Client: Which surface of my target, a bacterial Cupin 2 domain-containing protein, does this nanobody cover?

Target sequence: MNIYDLPQLPLTEELVTNLLKNKNVRVERIISAGQTTDWYDQDETEFVILLQGNASLEFENKEVSLKQGETILINAHEKHRVSYTSSEPPCIWLCIFTK

Starting nanobody: QVQLVESGGGLVQPGGSLRLSCVASGFTVSEFQMNWFRQAPGKEREFVAGVTGSKGRAYYADSVKGRFTVSRDDAKNTVYLQMNSLKPEDTGVYYCKRSRPFVSSGLWGQGTQVTVSS

Predicted structure:
């Protein structure tokens, strides 16, 4: 698949495509367009690449804005939420989860 | 098929206790963050408590800290909400939600009614 290929818009909810899953790693493409999330606290370490769009992540003590091409490492048990995602253009996320 | 079913609601006097259950089918609860929400009549759904991680770490809304306890029985694939020292303000429909990272949508149960009244 082409990771930049978009579904039909508008999106009422995020679109998740599983790219790789084995016992050690999970890789997903996530497309969001204006959605924000509840707080999460997860066992997995997560490496995130924002391939398209603009977004913000909120952590307990800071907020991080991401522009196209920027990356962030979210350590296991680091509480976080997606606090903003752009709609035009939509956000394209590549998320890598490891144990 | 993937499903959440809440039970254990009912009518209880102020100061009483109830234990809610959320039974999951079609997925393993320990692989997800499992949350309880409630909705009072005429109000928005609000977060109550949740459990996450392989060890079942719990977290709570300020309004229920010290009174409610969330837990998870992985062998029964079930999440519990123990509600003590109930107040009329706790009245509402209680929902279980399965959540995942970076996704706002989730799987919701149908809810169970809790009424705290004398």
């Amino acid at each position: 698949m082409n990771i930049y290929d978009l579904p039909q818009l508008p999106l009422t909810e995020e679109l998740v495509t599983n790219l790789l899953k084995n016992k050690n790693v999970r890789v997903e493409r996530i497309i969001s367009a204006g959605q924000t999330t509840d707080w999460y606290d997860q066992d997995e370490t997560e490496f995130v690449i924002l391939l398209q769009g603009n977004a913000s992540l909120e952590f307990e003590n800071k907020e991080v804005s991401l522009k196209q091409g920027e990356t962030i490492l979210i350590n296991a048990h680091e509480k976080h939420r997606v606090s903003y995602t752009s709609s035009e253009p939509p956000c394209i996320w590549l998320c890598i989860f490891t144990k | 098929q993937v499903q959440l079913v809440e039970s254990g609601g009912g009518l209880v006097q102020p100061g009483g206790s109830l234990r809610l259950s959320c039974v999951a089918s079609g997925f393993t609860v320990s692989e997800f963050q499992m949350n309880w929400f409630r909705q009072a009549p005429g109000k928005e759904r609000e977060f109550v408590a949740g459990v996450t991680g392989s060890k079942g770490r719990a977290y709570y809304a300020d309004s229920v800290k010290g009174r409610f306890t969330v837990s998870r029985d992985d062998a029964k694939n079930t999440v519990y909400l123990q509600m003590n020292s109930l107040k009329p303000e706790d009245t509402g429909v209680y929902y279980c939600k399965r959540s995942r990272p970076f996704v706002s949508s989730g799987l919701w149960g149908q809810g169970t009614q809790v009424t705290v009244s004398s």

Consultant: It covers an acidic patch of loops and strands. CDR1 and CDR2 meet the target loop around Y40 and D41, while CDR3 reaches between target E14 and E46. Numbering is sequential along each chain. All structures and binding effects here come from computer prediction, not laboratory measurement.

Client: For the first trial, does S54K in CDR2 damage binding?

Consultant: It doesn't; predicted binding is stable. Binder position 54 hydrogen-bonds to target D43 through its backbone, which lysine does just as serine did. The starting nanobody remains the best design so far.

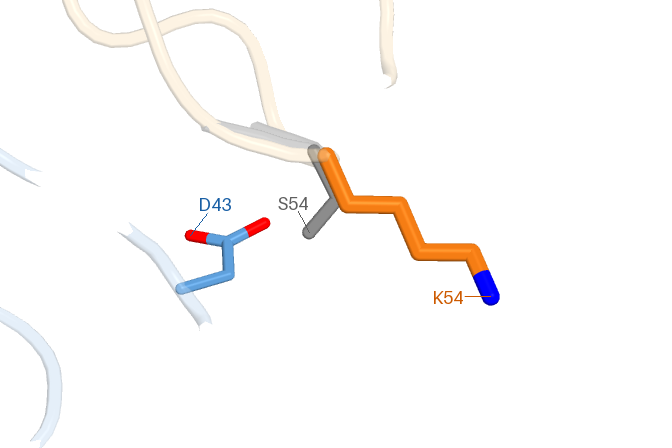
S54K beside target D43, with the old side chain gray, the new one orange and target residues blue. The close-ups each come from a single predicted structure, whose polar contacts are dashed; the text follows the consensus of the predictions, so the two can differ.

Client: What would S54K/F102E do to target engagement?

Consultant: Probably strengthen it, making this the best design so far. In CDR3, F102 lay against target E46 and a hydrophobic cluster including L57, I74 and V82. Glutamate leaves that cluster, rests on target I30 and hydrogen-bonds to H80, despite the like charge of E46 nearby. Binder V103 also gains target I30, while binder S105 loses a bond to E13. Since S54K alone was neutral, F102E likely drives the gain.

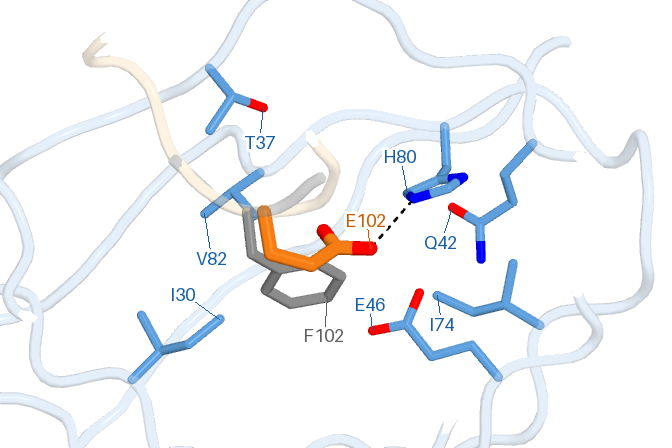
F102E among target I30, E46, I74, H80 and V82.

Client: My budget only covers variants that improve binding. Does V103I qualify?

Consultant: It doesn't; predicted binding goes down. This CDR3 valine sits against target E14 and I30. Isoleucine trades I30 for V16, while binder R100 loses V16 and binder R57 loses its salt bridge to D43. The extra bulk may nudge the loop out of place.

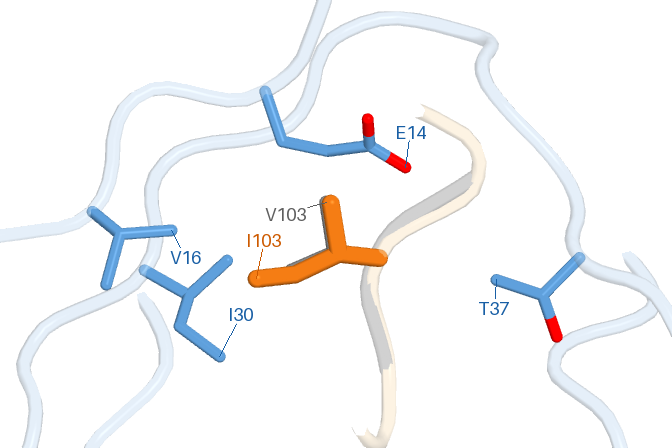
V103I near target E14, V16 and I30.

Client: Does R57L in CDR2 reduce affinity?

Consultant: Yes, predicted affinity decreases. Arginine forms salt bridges with target D41 and D43 and hydrogen-bonds to H77. Leucine only grazes D41 and H77, and has no charge to offer this acidic loop.

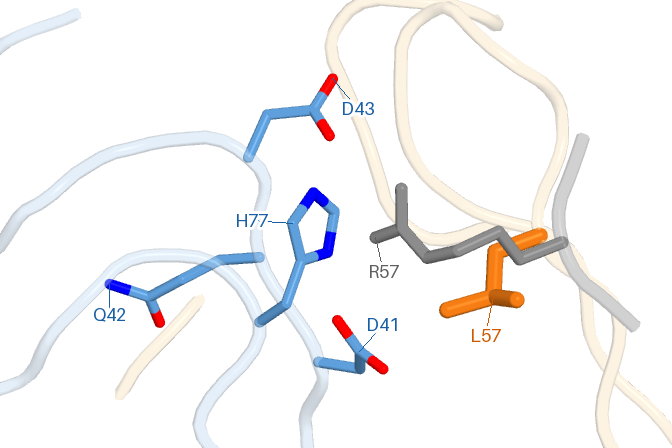
R57L facing target D41, D43 and H77.

Client: Is S104L in CDR3 harmful to binding?

Consultant: It is; modelled binding suffers badly. Leucine keeps the backbone bond to target E14 but loses serine's side-chain bond to it and the contact with T37. Binder K54 also lets go of D43. New bonds elsewhere, including binder N35 and S99 to target D38, evidently don't compensate.

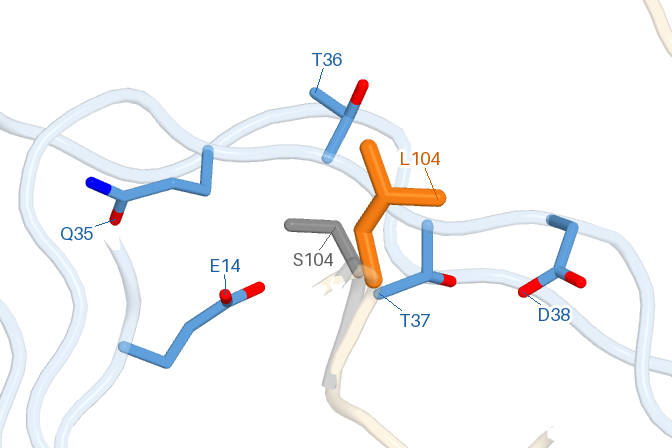
S104L beside target E14 and T37.

Client: What do you predict for Y59N in CDR2?

Consultant: Probably stronger engagement, so it joins the best design so far. Tyrosine had no lasting contact with the target. Asparagine hydrogen-bonds to target K79, and binder S105 gains a backbone bond to E14. A shorter polar side chain may fit this edge better.

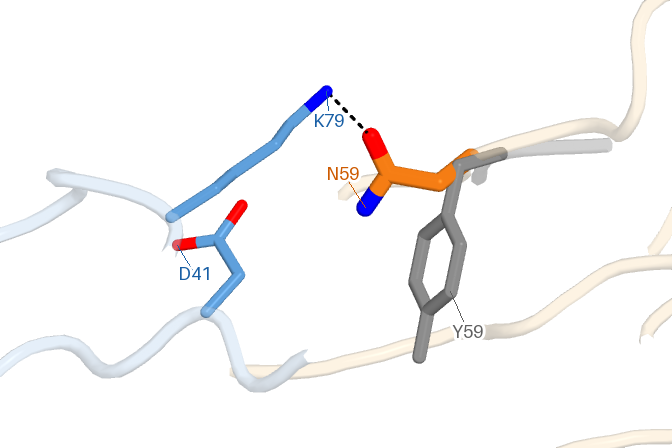
Y59N near target D41 and K79.

Client: Does S99L in CDR3 earn a place in my budget?

Consultant: It does; computed binding goes up. Both residues lie against target Y40, but leucine offers the ring more nonpolar surface, a plausible source of the gain. Binder R100 also no longer sits close to the like charge of target R26. The best design so far now carries S54K/Y59N/S99L/F102E.

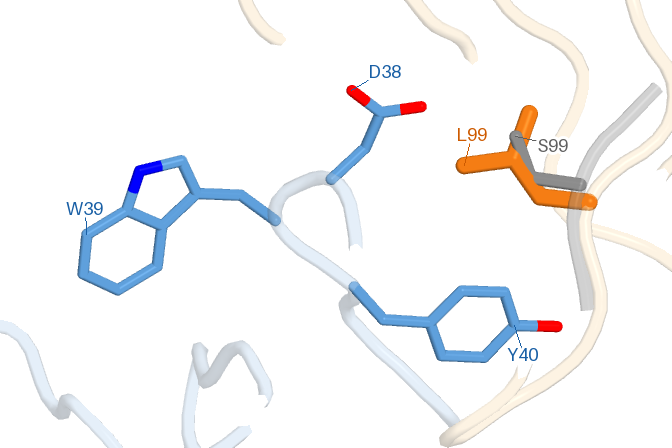
S99L alongside target D38, W39 and Y40.

Client: Does the double reversion L99S/E102F lower affinity?

Consultant: Yes, predicted affinity drops sharply. Serine still touches target Y40, and phenylalanine returns to the hydrophobic cluster, giving up the H80 bond. Binder V103 loses target V16 and I30, and binder R100 is again near R26. The blame can't be divided, though the result agrees with the earlier gains.

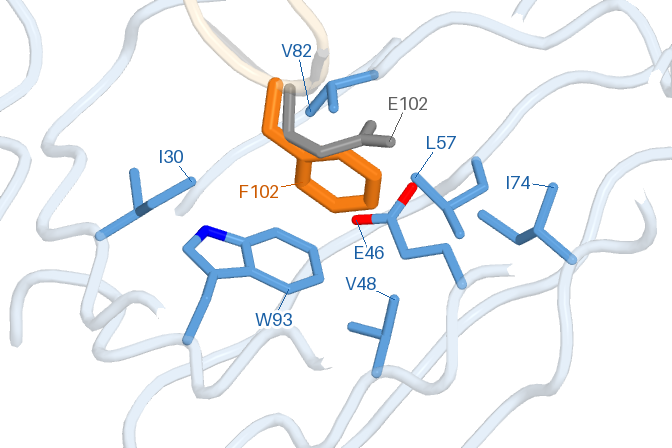
E102F among target I30, E46, L57, I74 and V82.

Client: Assess whether V103N damages binding.

Consultant: It does, severely, in the prediction. Valine nestles against target E14, V16 and I30, whereas the asparagine variant has no reliable bound arrangement. Taken with the isoleucine trial, this suggests a spot for something both small and nonpolar.

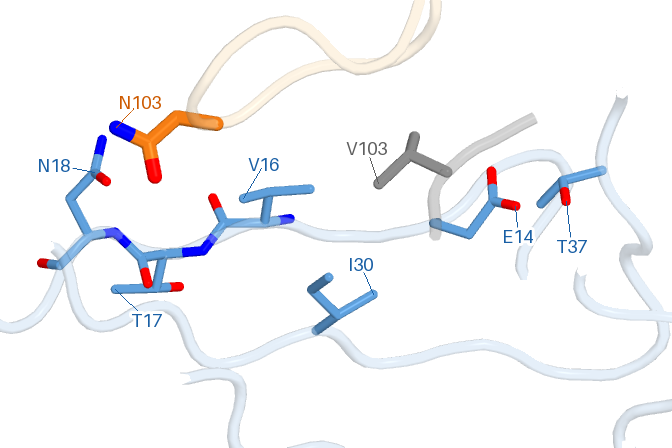
V103N laid onto the earlier design's pose, near target E14, V16 and I30.

Client: How would P101R/E102F in CDR3 affect engagement?

Consultant: Probably much weaker engagement. Arginine keeps proline's contacts with target Y40 and F97 and adds salt bridges to E28 and E46. Phenylalanine enters the hydrophobic cluster but cannot hydrogen-bond to H80, and binder V103 again loses V16 and I30. Neither mutation is isolated here, but attractive new contacts clearly don't guarantee a better prediction.

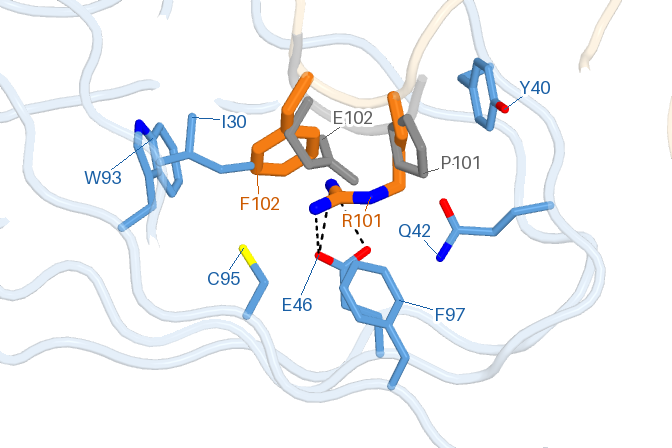
P101R/E102F with target I30, Y40, E46 and F97.

Client: Would L99Y qualify as an improvement?

Consultant: It wouldn't; predicted binding falls steeply. Leucine's contact with target Y40 gives way to a complex too uncertain to read. An aromatic ring may be too bulky where serine and leucine both fit.

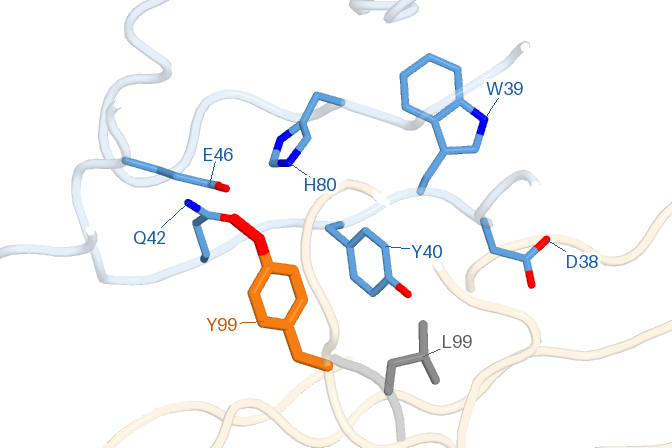
L99Y near target D38, Y40 and Q42.

Client: Does L99R reduce affinity?

Consultant: Yes, computed affinity is far lower, with no dependable placement of the binder. Although target D38 is nearby, a long charged side chain seems a poor substitute for leucine against Y40.

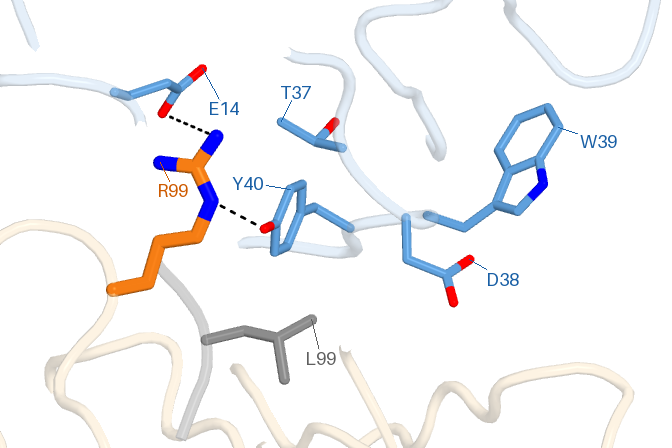
L99R near target E14, D38 and Y40.

Client: Does K54Y hurt binding?

Consultant: It does; predicted binding suffers greatly. Tyrosine leans on target D43 in place of the backbone bond. Binder T52 loses its bond to the D41 backbone, and binder R57 loses its salt bridges to D41 and D43. Serine and lysine both work here, so the ring probably displaces CDR2.

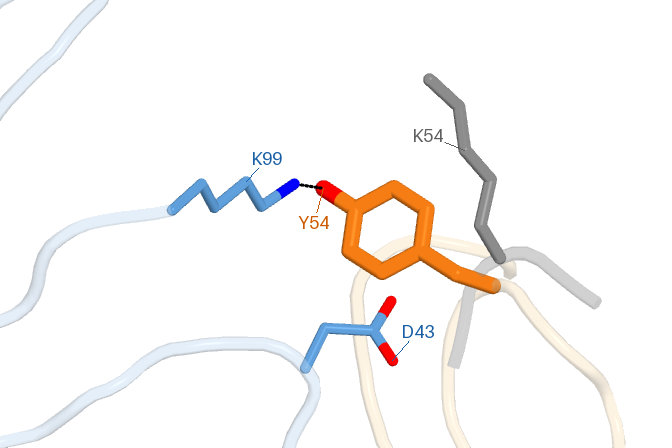
K54Y beside target D43 and K99.

Client: Predict the consequence of E102G.

Consultant: Probably far weaker engagement, and no trustworthy bound structure. Glycine removes the side chain that touches target I30 and bonds to H80, and may loosen CDR3. Relieving the like charge near target E46 is apparently not enough.

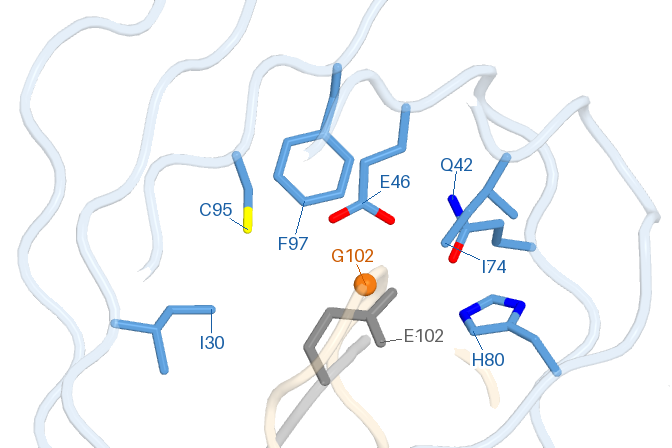
E102G near target I30, E46 and H80.

Client: Is G53K/P101M worth funding for better binding?

Consultant: No; modelled binding goes far down. G53 in CDR2 only brushes target D43, while P101 in CDR3 rests on Y40 and F97. The variant's placement is uncertain. Glycine and proline both shape loops, so either change could be responsible.

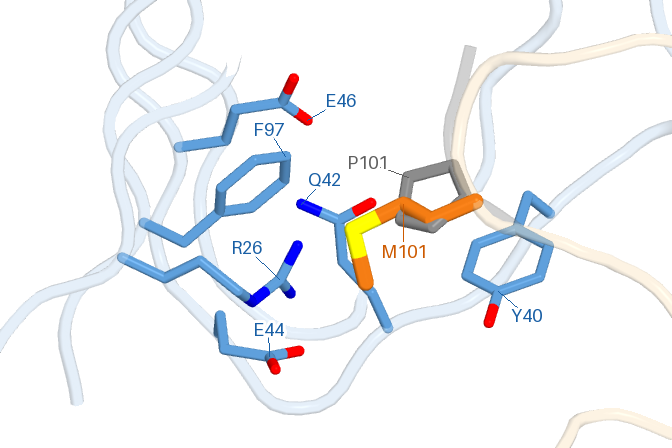
P101M near target Y40, Q42 and F97.

Client: Does R100A/S105G in CDR3 cost affinity?

Consultant: Yes, a great deal is predicted to go. R100 touches target V16 and forms a salt bridge with E28, while S105 touches E13 and bonds to E14 through its backbone. With both trimmed, no convincing complex emerges. The lost salt bridge is a suspect, but this trial can't separate the mutations.

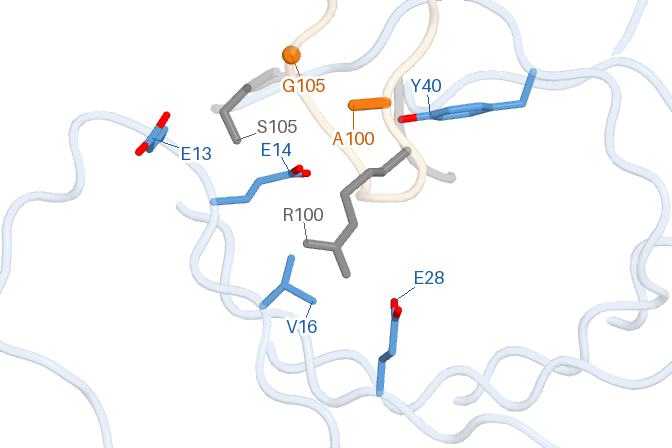
R100A/S105G with target E13, E14, V16 and E28.

Client: Is Q33I in CDR1 damaging?

Consultant: It is; computed binding suffers heavily, leaving no reliable arrangement. Glutamine hydrogen-bonds to the backbone of target W39 and D41 while lying against Y40. Isoleucine's side chain cannot make those bonds, which likely explains the loss.

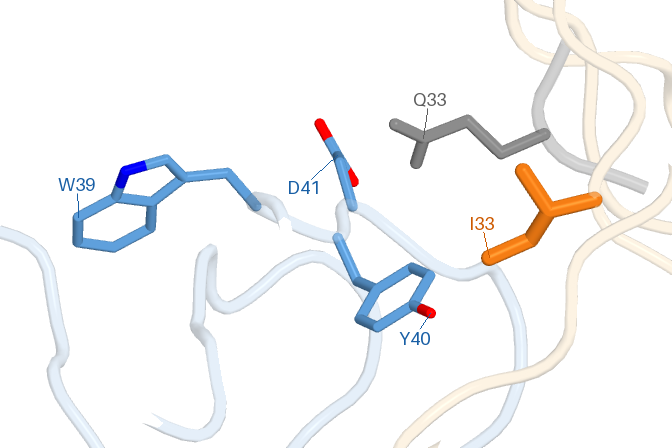
Q33I against target W39, Y40 and D41.

Client: What should I expect from Q33L/K97R?

Consultant: Probably much weaker engagement, with the binder's position unresolved. Leucine also lacks glutamine's bonding amide. K97 in CDR3 forms a salt bridge with target D38, and arginine keeps the charge but changes the shape. The loss of glutamine could suffice, so K97R can't be judged separately.

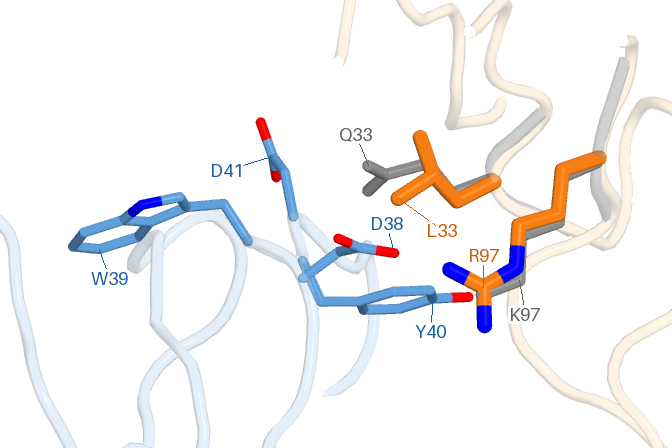
Q33L/K97R laid onto the earlier design's pose, by target D38, W39, Y40 and D41.

Client: Does G53A/E102G qualify for my budget?

Consultant: It doesn't; predicted binding drops a long way, without a credible complex. Alanine adds a methyl near target D43, and glycine again removes the link to H80. E102G alone was already very damaging, so this says little about G53A.

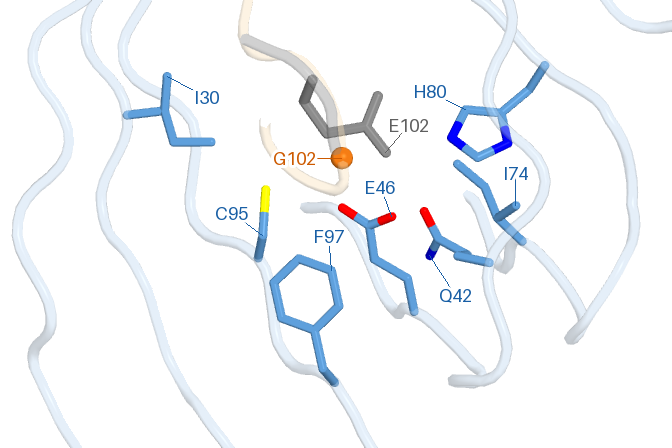
E102G with target I30, Q42, E46 and H80.

Client: Which design comes out best overall?

Consultant: The one carrying S54K/Y59N/S99L/F102E. It is predicted to bind far better than the start, with a confidently modelled interface.

Final sequence: QVQLVESGGGLVQPGGSLRLSCVASGFTVSEFQMNWFRQAPGKEREFVAGVTGKKGRANYADSVKGRFTVSRDDAKNTVYLQMNSLKPEDTGVYYCKRLRPEVSSGLWGQGTQVTVSS

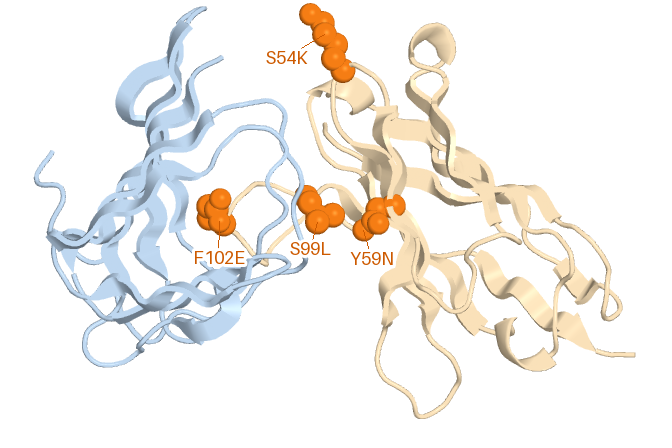
The whole final complex, with the target pale blue, the binder pale orange and side chains that differ from the start as orange spheres.

Client: So what does this target want from a binder?

Consultant: The predictions favor polar partners along its acidic loops: binder Q33 for the W39 and D41 backbone, R57 for D41 and D43, and a small hydrogen-bonding S104 for E14. Binder K97 and R100 pair with target D38 and E28, though neither is tested alone. Position 54 accepts serine or lysine. Asparagine is favored at 59, although its bond to target K79 doesn't persist in the final model.

In CDR3, they favor leucine at 99 against target Y40, valine at 103 against V16 and I30, and glutamate at 102 reaching H80. Binder G53 and P101 are safest kept, on evidence from paired mutations only. They argue against nonpolar replacements at 33, 57 and 104, tyrosine at 54, tyrosine or arginine at 99, phenylalanine or glycine at 102, and a larger or polar residue at 103.